The binder covers a patch of β-strands and adjoining loops on the mRNA interferase of Deinococcus wulumuqiensis, a surface where aromatic and aliphatic side chains lie among charged ones. The binder is a 91-residue miniprotein. All structures here are computed, and every statement about binding comes from a prediction, not a measurement.

Target sequence: MERGQIWWADLGEPRGSRPAFARPVIILQIDSINVSQINTVIVVALTSNLNGSDLPGNTVLEPEQSGLQKTSLVNATQIQTINKTELLEYVGTLSLLDMRAVDAGLRLVLGL

Starting binder sequence: HLTEKERKERRKRVKKIVEEYEKKLGAEIWLNEGKNGKGSDKAVIIEYAGNYYLIDLDDKEKMKKTEEKVLKVFPEEKREIVREFFNLLRQ

Modelled complex:
């Protein structure tokens, strides 16, 4: 698992163990930390709901860019820390260009 | 682990099942082919009523638990079609 990868993740309630809350995410955590013994990983969620596509910081990814079946929005304010074990299925790796767009959006929404 | 040939055969079989059952279930369904075909080829995703359900083709116990959840969210008249779909995926 590496930064810039898209995974299906279990973002459901920790109690309840509901597989119905699968969502695609992008790995944001840097790889020097990813290879460490820390049990968690920082991610940003994707959604097929494109209503927020005009909001600053949100990046639109087409299926050719993401490997998902639908046009997706990187919901830049939906940053979460999850357990590494909640990463379910690898989807694909963003190109450097696409990941730079995601990074720019994250910097904007985080004030960095 | 399945061989590359077995994975390709499963992918073809599952694709046909998914294409047929999208219409029967009234849901979007797909195999996780991934970017450039490099996704994990064991996951089938159902999108229904704003939620995603991930089916792990390599874990029959997880598949059974996912089937139970999906059965609860579909209308009663579609429950046999849901069971048929999951049974075909198990083969």
């Amino acid at each position: 698992m590496e930064r810039g990868q898209i995974w299906w993740a279990d973002l459901g309630e920790p109690r309840g163990s509901r597989p119905a809350f699968a969502r695609p995410v992008i790995i944001l955590q840097i790889d020097s930390i990813n290879v460490s013994q820390i049990n968690t990983v920082i991610v940003v969620a994707l959604t097929s709901n494109l209503n927020g596509s005009d909001l600053p910081g949100n990046t639109v990814l087409e299926p050719e860019q993401s490997g998902l079946q639908k046009t997706s929005l990187v919901n830049a304010t939906q940053i979460q820390t999850i357990n590494k074990t909640e990463l379910l299925e690898y989807v694909g790796t963003l190109s450097l260009l696409d990941m730079r767009a995601v990074d720019a959006g994250l910097r904007l929404v985080l004030g960095l | 682990h399945l061989t590359e040939k077995e994975r390709k055969e499963r992918r073809k079989r599952v694709k046909k099942i998914v294409e047929e059952y999208e219409k029967k279930l009234g849901a979007e369904i797909w195999l996780n082919e991934g970017k450039n075909g490099k996704g994990s080829d064991k996951a089938v995703i159902i999108e229904y009523a704003g939620n995603y359900y991930l089916i792990d083709l390599d874990d029959k116990e997880k598949m059974k638990k996912t089937e139970e959840k999906v059965l609860k969210v579909f209308p009663e008249e579609k429950r046999e079609i849901v069971r048929e779909f999951f049974n075909l995926l198990r083969q």

In the starting model, binder residues W30, I45, Y52 and L54 gather around target W8. Binder E28 and E47 form salt bridges with target K70, while binder S40, K42, A43 and L54 meet target E89. Each candidate is made from the template, meaning the best design so far, and is compared with it.

E33M, in a binder loop, is predicted to diminish binding sharply. The original glutamate has no stable contact with the target, yet the mutant cannot be placed with confidence. The contacts do not explain this result, and the starting design remains the template.

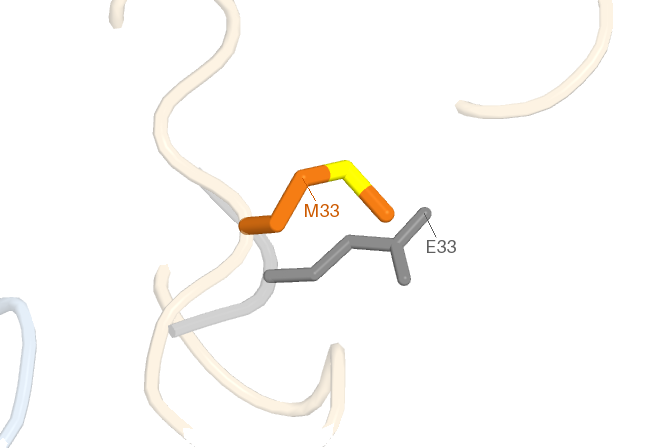
Binder mutation E33M, with no target residue near enough to draw; close-ups show the old side chain in gray, the new one in orange and target residues in blue. Here and below, any dashes link polar atoms that lie close in one sampled model; the text counts only contacts that most of the models share.

I45V, in binder strand 2, is expected to help. Valine rests against target W8 as isoleucine did, but is one carbon smaller. Elsewhere, binder N32 gains a hydrogen bond to W8, and binder E28 and L54 pack against target K70 and L88, respectively. The smaller side chain may let its neighbors settle closer. This candidate becomes the template.

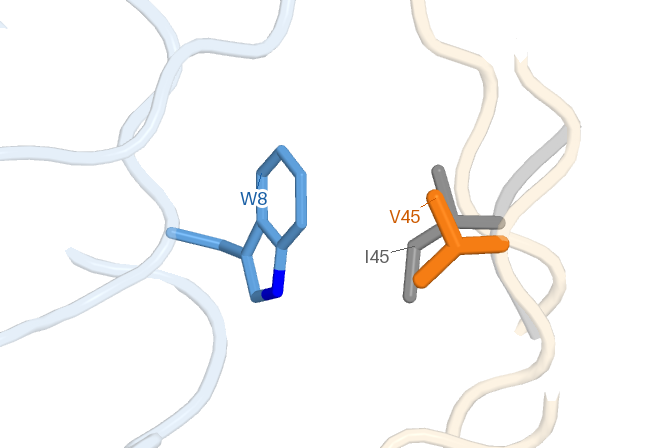
Binder mutation I45V beside target W8.

L31M+E33M+E47M gives a predicted gain. The binder shifts on the target, and two previously unengaged positions join the interface: M31 in strand 1 forms backbone hydrogen bonds with target Q69 and packs against it, while M33 pairs its backbone with target G67 and lies along G67, L68 and Q69. In strand 2, position 47 trades its salt bridge to target K70 for nonpolar contact with W8 and A22. K70 also loses binder E28 and pairs with binder E22 instead. No single mutation can be credited, although the contrast with E33M alone shows that context matters. All three are carried forward.

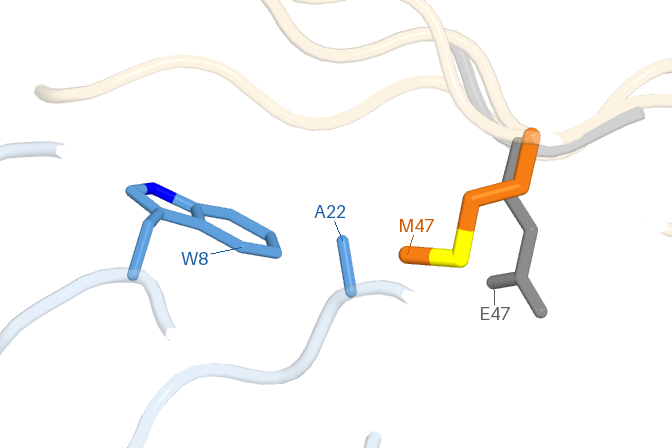
Binder mutation E47M with target W8 and A22, the old binder superimposed on the new pose.

G50V brings a large predicted loss. This loop glycine only grazes target F21, and with valine there the model finds no reliable binding arrangement. Glycine can adopt backbone angles that a β-branched residue resists, so the cause may lie in the shape of the binder's own turn.

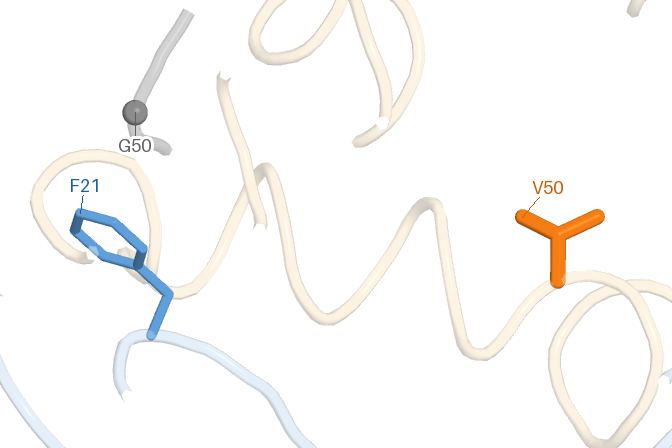
Binder mutation G50V near target F21, with the variant overlaid on the earlier pose.

W30L, in strand 1, is expected to hurt badly. The template's tryptophan touches target W8, P24, S48, L68 and K70, whereas the leucine variant has no dependable placement. Leucine is also hydrophobic, but probably cannot span the area covered by the broad indole ring.

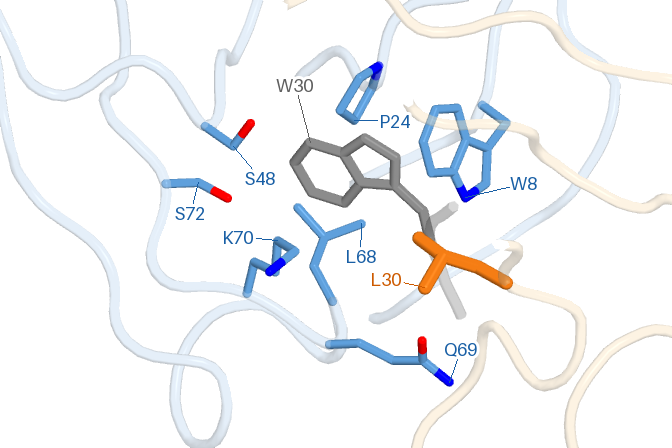
Binder mutation W30L among target W8, P24, S48, L68, Q69, K70 and S72.

A43T, in strand 2, is predicted to boost binding. Alanine hardly reaches target E89, while threonine both packs against it and forms a hydrogen bond, plausibly because a small hydroxyl-bearing residue suits the nearby carboxylate. Binder L54 gains contact with target L88, though binder N32 and S40 lose contacts with Y90. T43 joins the template.

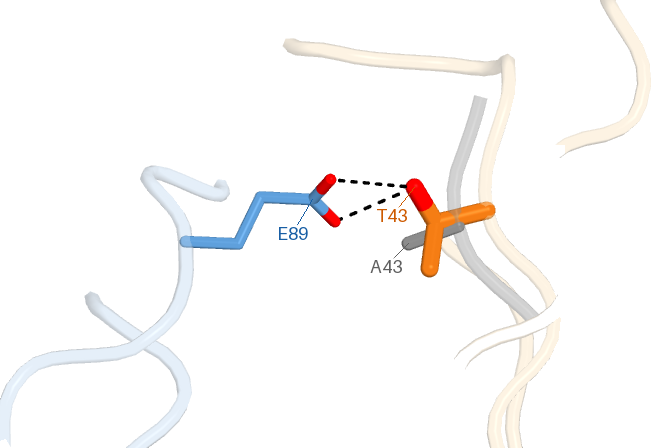
Binder mutation A43T next to target E89.

E22Q+K42L+L54Y is predicted to be very harmful. In the template, E22 in helix 1 and K42 in a loop form salt bridges with target K70 and E89, respectively, and L54 in strand 3 lies against target L88 and E89. The candidate removes both charges, enlarges the leucine and yields no trustworthy complex. The individual effects cannot be separated here.

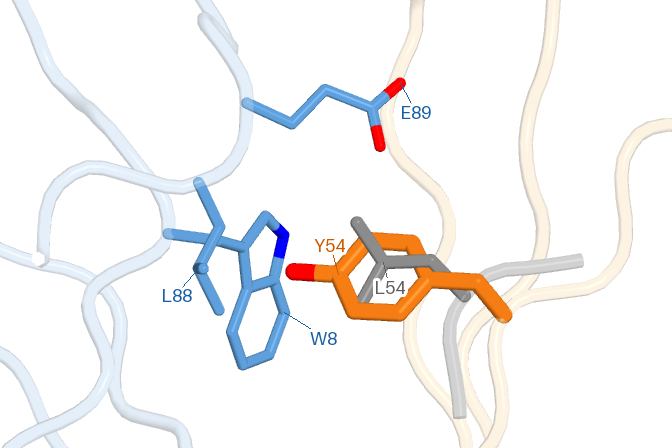
Binder mutation L54Y with target W8, L88 and E89.

K42L alone gives a predicted loss. The salt bridge to target E89 disappears, and leucine finds no lasting contact in its place. Binder S40 also loses its backbone hydrogen bond to target V91, and binder L54 its packing on E89. The charge pair appears useful, but this mutation does not reproduce the full loss of the triple mutant.

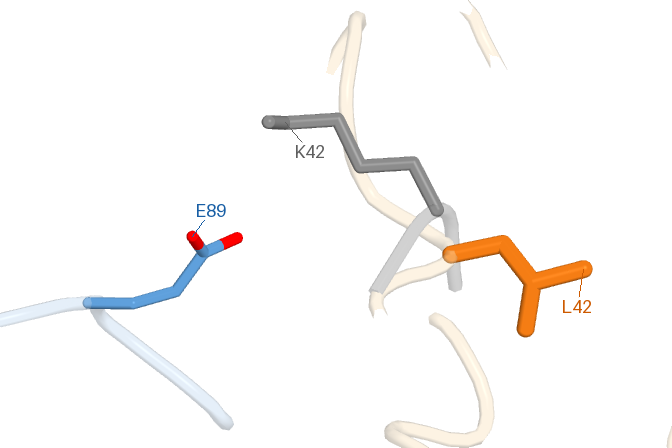
Binder mutation K42L beside target E89.

M31K is expected to hurt severely. Methionine holds target Q69 through backbone hydrogen bonds and packing, and the lysine variant cannot be positioned reliably. Since lysine offers the same backbone groups, the side chain seems to matter too, perhaps because a charge disturbs the packing that aligns this strand.

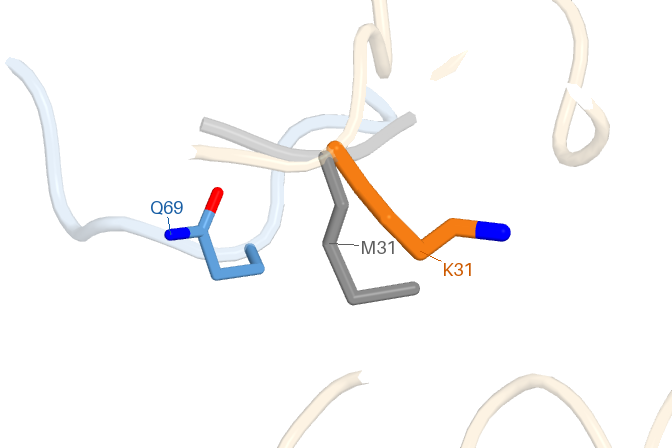
Binder mutation M31K near target Q69, with the variant superimposed on the earlier pose.

M31N also produces a large predicted loss. No convincing complex replaces the template's arrangement at target Q69. Asparagine is neutral, so charge alone cannot account for both results. Given that the earlier leucine also supported a bound model, a nonpolar side chain is the likelier requirement.

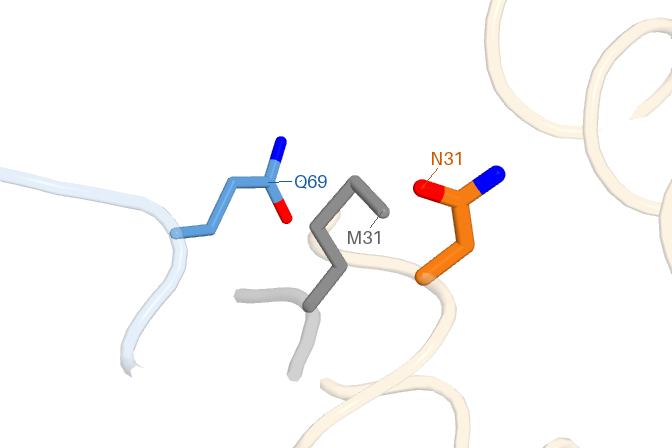
Binder mutation M31N alongside target Q69.

V45R is predicted to diminish binding. Arginine keeps the contact with target W8 and adds a salt bridge to E89, but binder K42 loses its own bridge to E89, and binder N32 and S40 lose contacts with target V91. New contacts with target T47, Q69 and K70 apparently do not compensate. As with isoleucine, the comparison suggests that compact valine fits this site better.

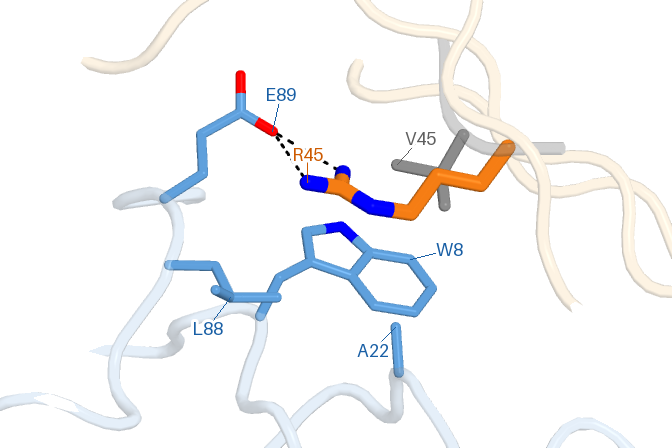
Binder mutation V45R with target W8, A22, L88 and E89.

N51K, in strand 3, is predicted to be harmless, with no clear benefit. Neither side chain engages the target steadily, which probably explains the tolerance, although binder M47 loses contact with target W8. The template keeps N51.

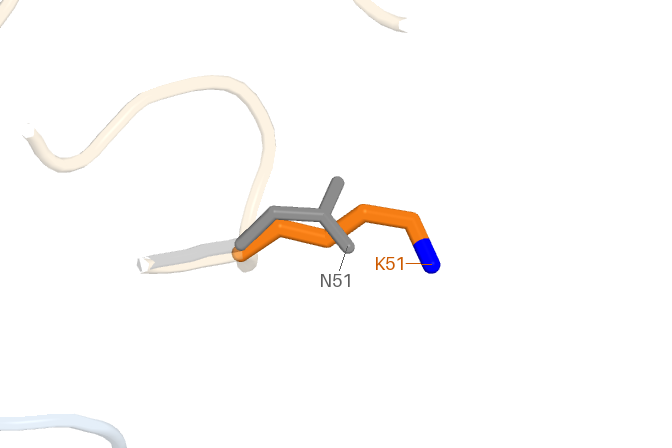
Binder mutation N51K, with no target residue close enough to be shown.

L54R is expected to hurt. Leucine's packing against target L88 and E89 gives way to a salt bridge with E89. The bridge from binder K42 is again lost, along with the contacts of binder S40 with target V91 and of binder M47 with target W8. Despite gains at target T47, Q69 and K70, arginine seems to exchange one charge pair for another at the cost of nonpolar packing.

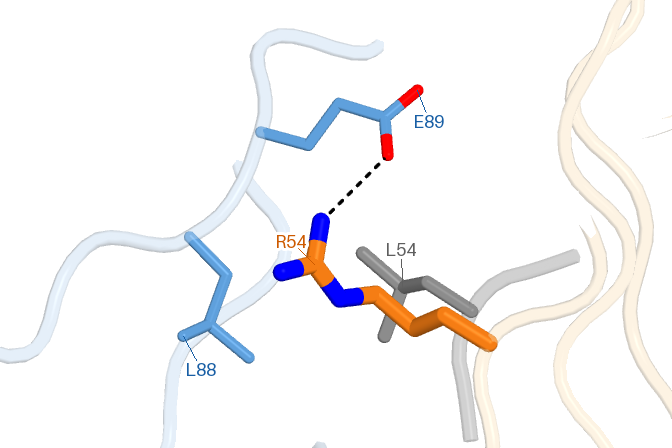
Binder mutation L54R beside target L88 and E89.

For T43R, the predicted loss is large. Arginine still packs against target E89 and replaces threonine's hydrogen bond with a salt bridge. However, binder K42, S40 and L54 lose their respective contacts with target E89, V91 and L88, while the same gains appear at T47, Q69 and K70. The pattern shared by positions 43, 45 and 54 suggests that an added arginine competes with K42 and nudges the binder out of its favored position.

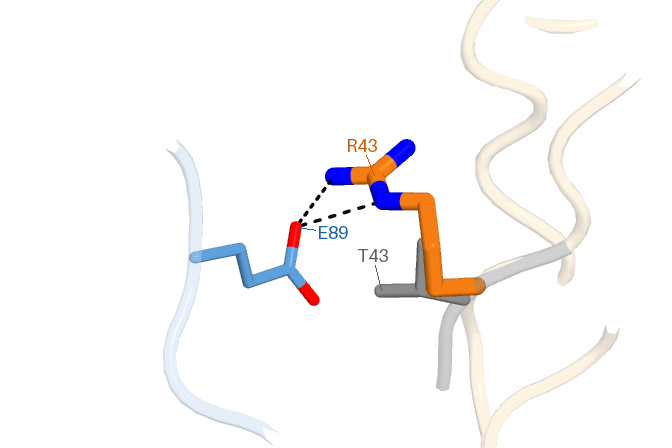
Binder mutation T43R near target E89.

E28Y+K38D+M47Q is predicted to diminish binding greatly. In the template, E28 in strand 1 forms a salt bridge with target R23, loop residue K38 brushes target Y90, and M47 covers target W8 and A22. The mutant's placement is uncertain. Losing the charge pair, reversing the loop charge or putting an amide on a nonpolar patch could each contribute.

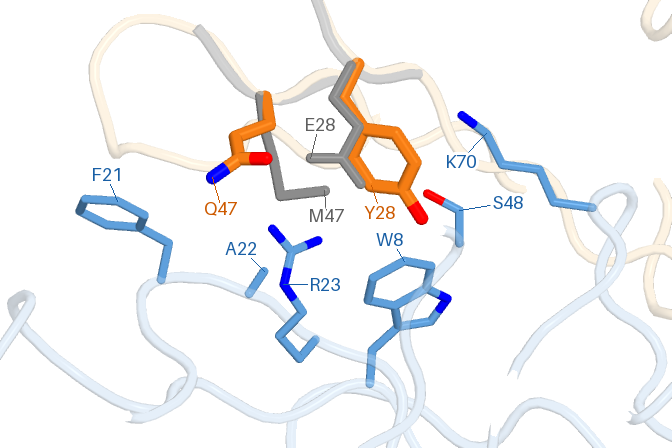
Binder mutations E28Y+M47Q with target W8, F21, A22, R23, S48 and K70, the variant overlaid on the earlier pose.

K35I leaves predicted binding essentially unchanged. The loop lysine lies against target Q65 and hydrogen-bonds to the backbone of T93, whereas isoleucine touches G67. Binder N32 gains a hydrogen bond to target E89 as binder S40 loses its bond to V91. These exchanges may roughly cancel, and the mutation is not retained.

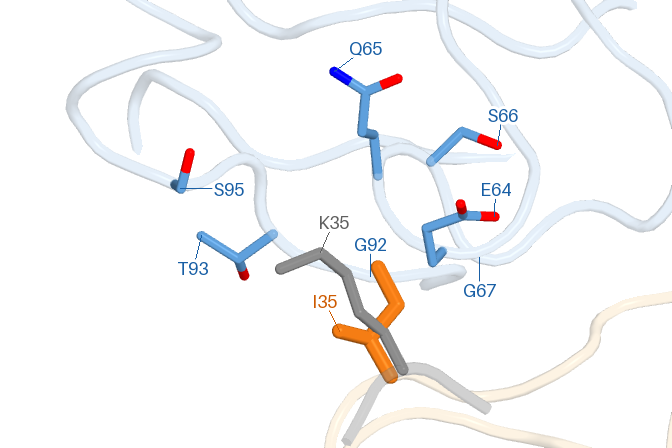
Binder mutation K35I among target E64, Q65, S66, G67, G92, T93 and S95.

K15H, in helix 1, is expected neither to help nor to hurt. Histidine packs against target Q69, which lysine only skims, but this extra contact seems to add little. The template stays as it is.

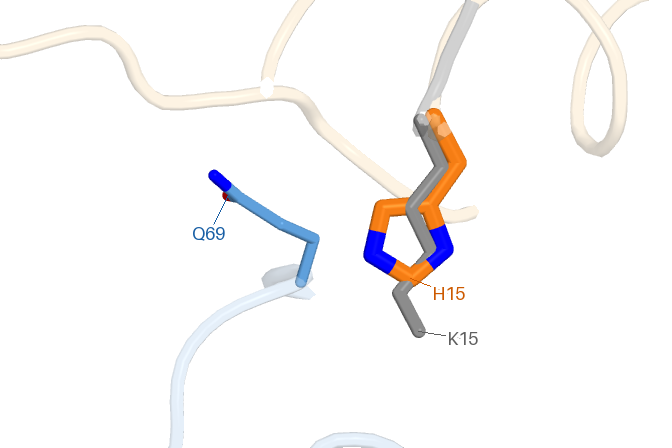
Binder mutation K15H next to target Q69.

Y52L, in strand 3, is predicted to be strongly harmful. Tyrosine hydrogen-bonds to target D10 and packs against D10, A22 and L88, while leucine retains only A22. Contacts gained elsewhere with target T47, S48 and K70 do not make up the difference. Both the ring's reach and its hydroxyl may matter, though this mutation cannot distinguish them.

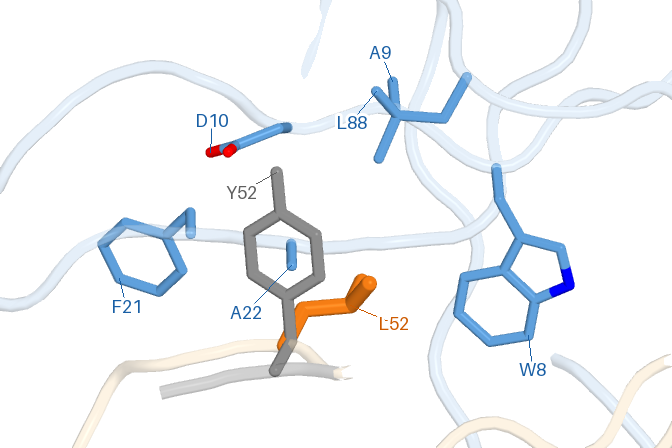
Binder mutation Y52L with target W8, A9, D10, F21, A22 and L88.

N32W+S40I+G50F gives a steep predicted loss. In the template, N32 hydrogen-bonds to target W8 and touches V91, S40 pairs with the backbone of V91, and G50 is just within reach of target F21. With bulky hydrophobic residues at all three loop positions, no credible bound arrangement emerges. The earlier G50V result makes the loss of glycine a plausible contributor, but the other mutations may share the responsibility.

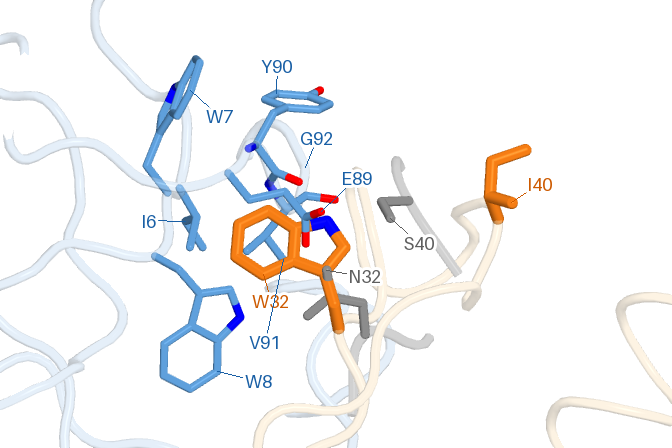
Binder mutations N32W+S40I with target I6, W7, W8, E89, Y90, V91 and G92, the variant superimposed on the earlier pose.

The best design overall is the template established by A43T, which carries L31M+E33M+A43T+I45V+E47M relative to the start. It is predicted to bind far better than the starting design, and its interface is modelled with confidence.

Final binder sequence: HLTEKERKERRKRVKKIVEEYEKKLGAEIWMNMGKNGKGSDKTVVIMYAGNYYLIDLDDKEKMKKTEEKVLKVFPEEKREIVREFFNLLRQ

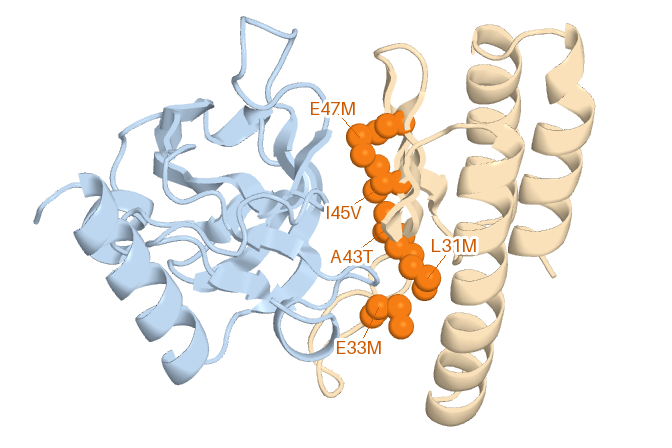
The whole final complex, with the target in pale blue, the binder in pale orange and the side chains that differ from the start as orange spheres.

The predictions favor a binder that covers target W8 and its neighbors with well-fitted aromatic and nonpolar side chains. On the binder, this means a broad tryptophan at position 30, a compact valine at 45, a tyrosine at 52 that reaches target D10, and a leucine at 54 against target L88 and E89. Methionines at 31, 33 and 47 are favored as a group, with the first two pairing through their backbones with the target loop from G67 to Q69 and the third covering target W8 and A22. Target E89 is best served by binder K42 together with a small hydrogen-bonding threonine at 43. Binder E22 and E28 provide salt bridges to target K70 and R23, and binder N32 and S40 contact target V91, although none of these four positions is tested alone.

Binder positions 15, 35 and 51 tolerate the substitutions tried. The predictions disfavor shrinking binder W30 or Y52 to leucine, placing a polar or charged residue at 31, replacing the loop glycine at 50, removing the charge at 42, and adding arginine at 43, 45 or 54, where a new salt bridge to target E89 comes at the expense of existing contacts.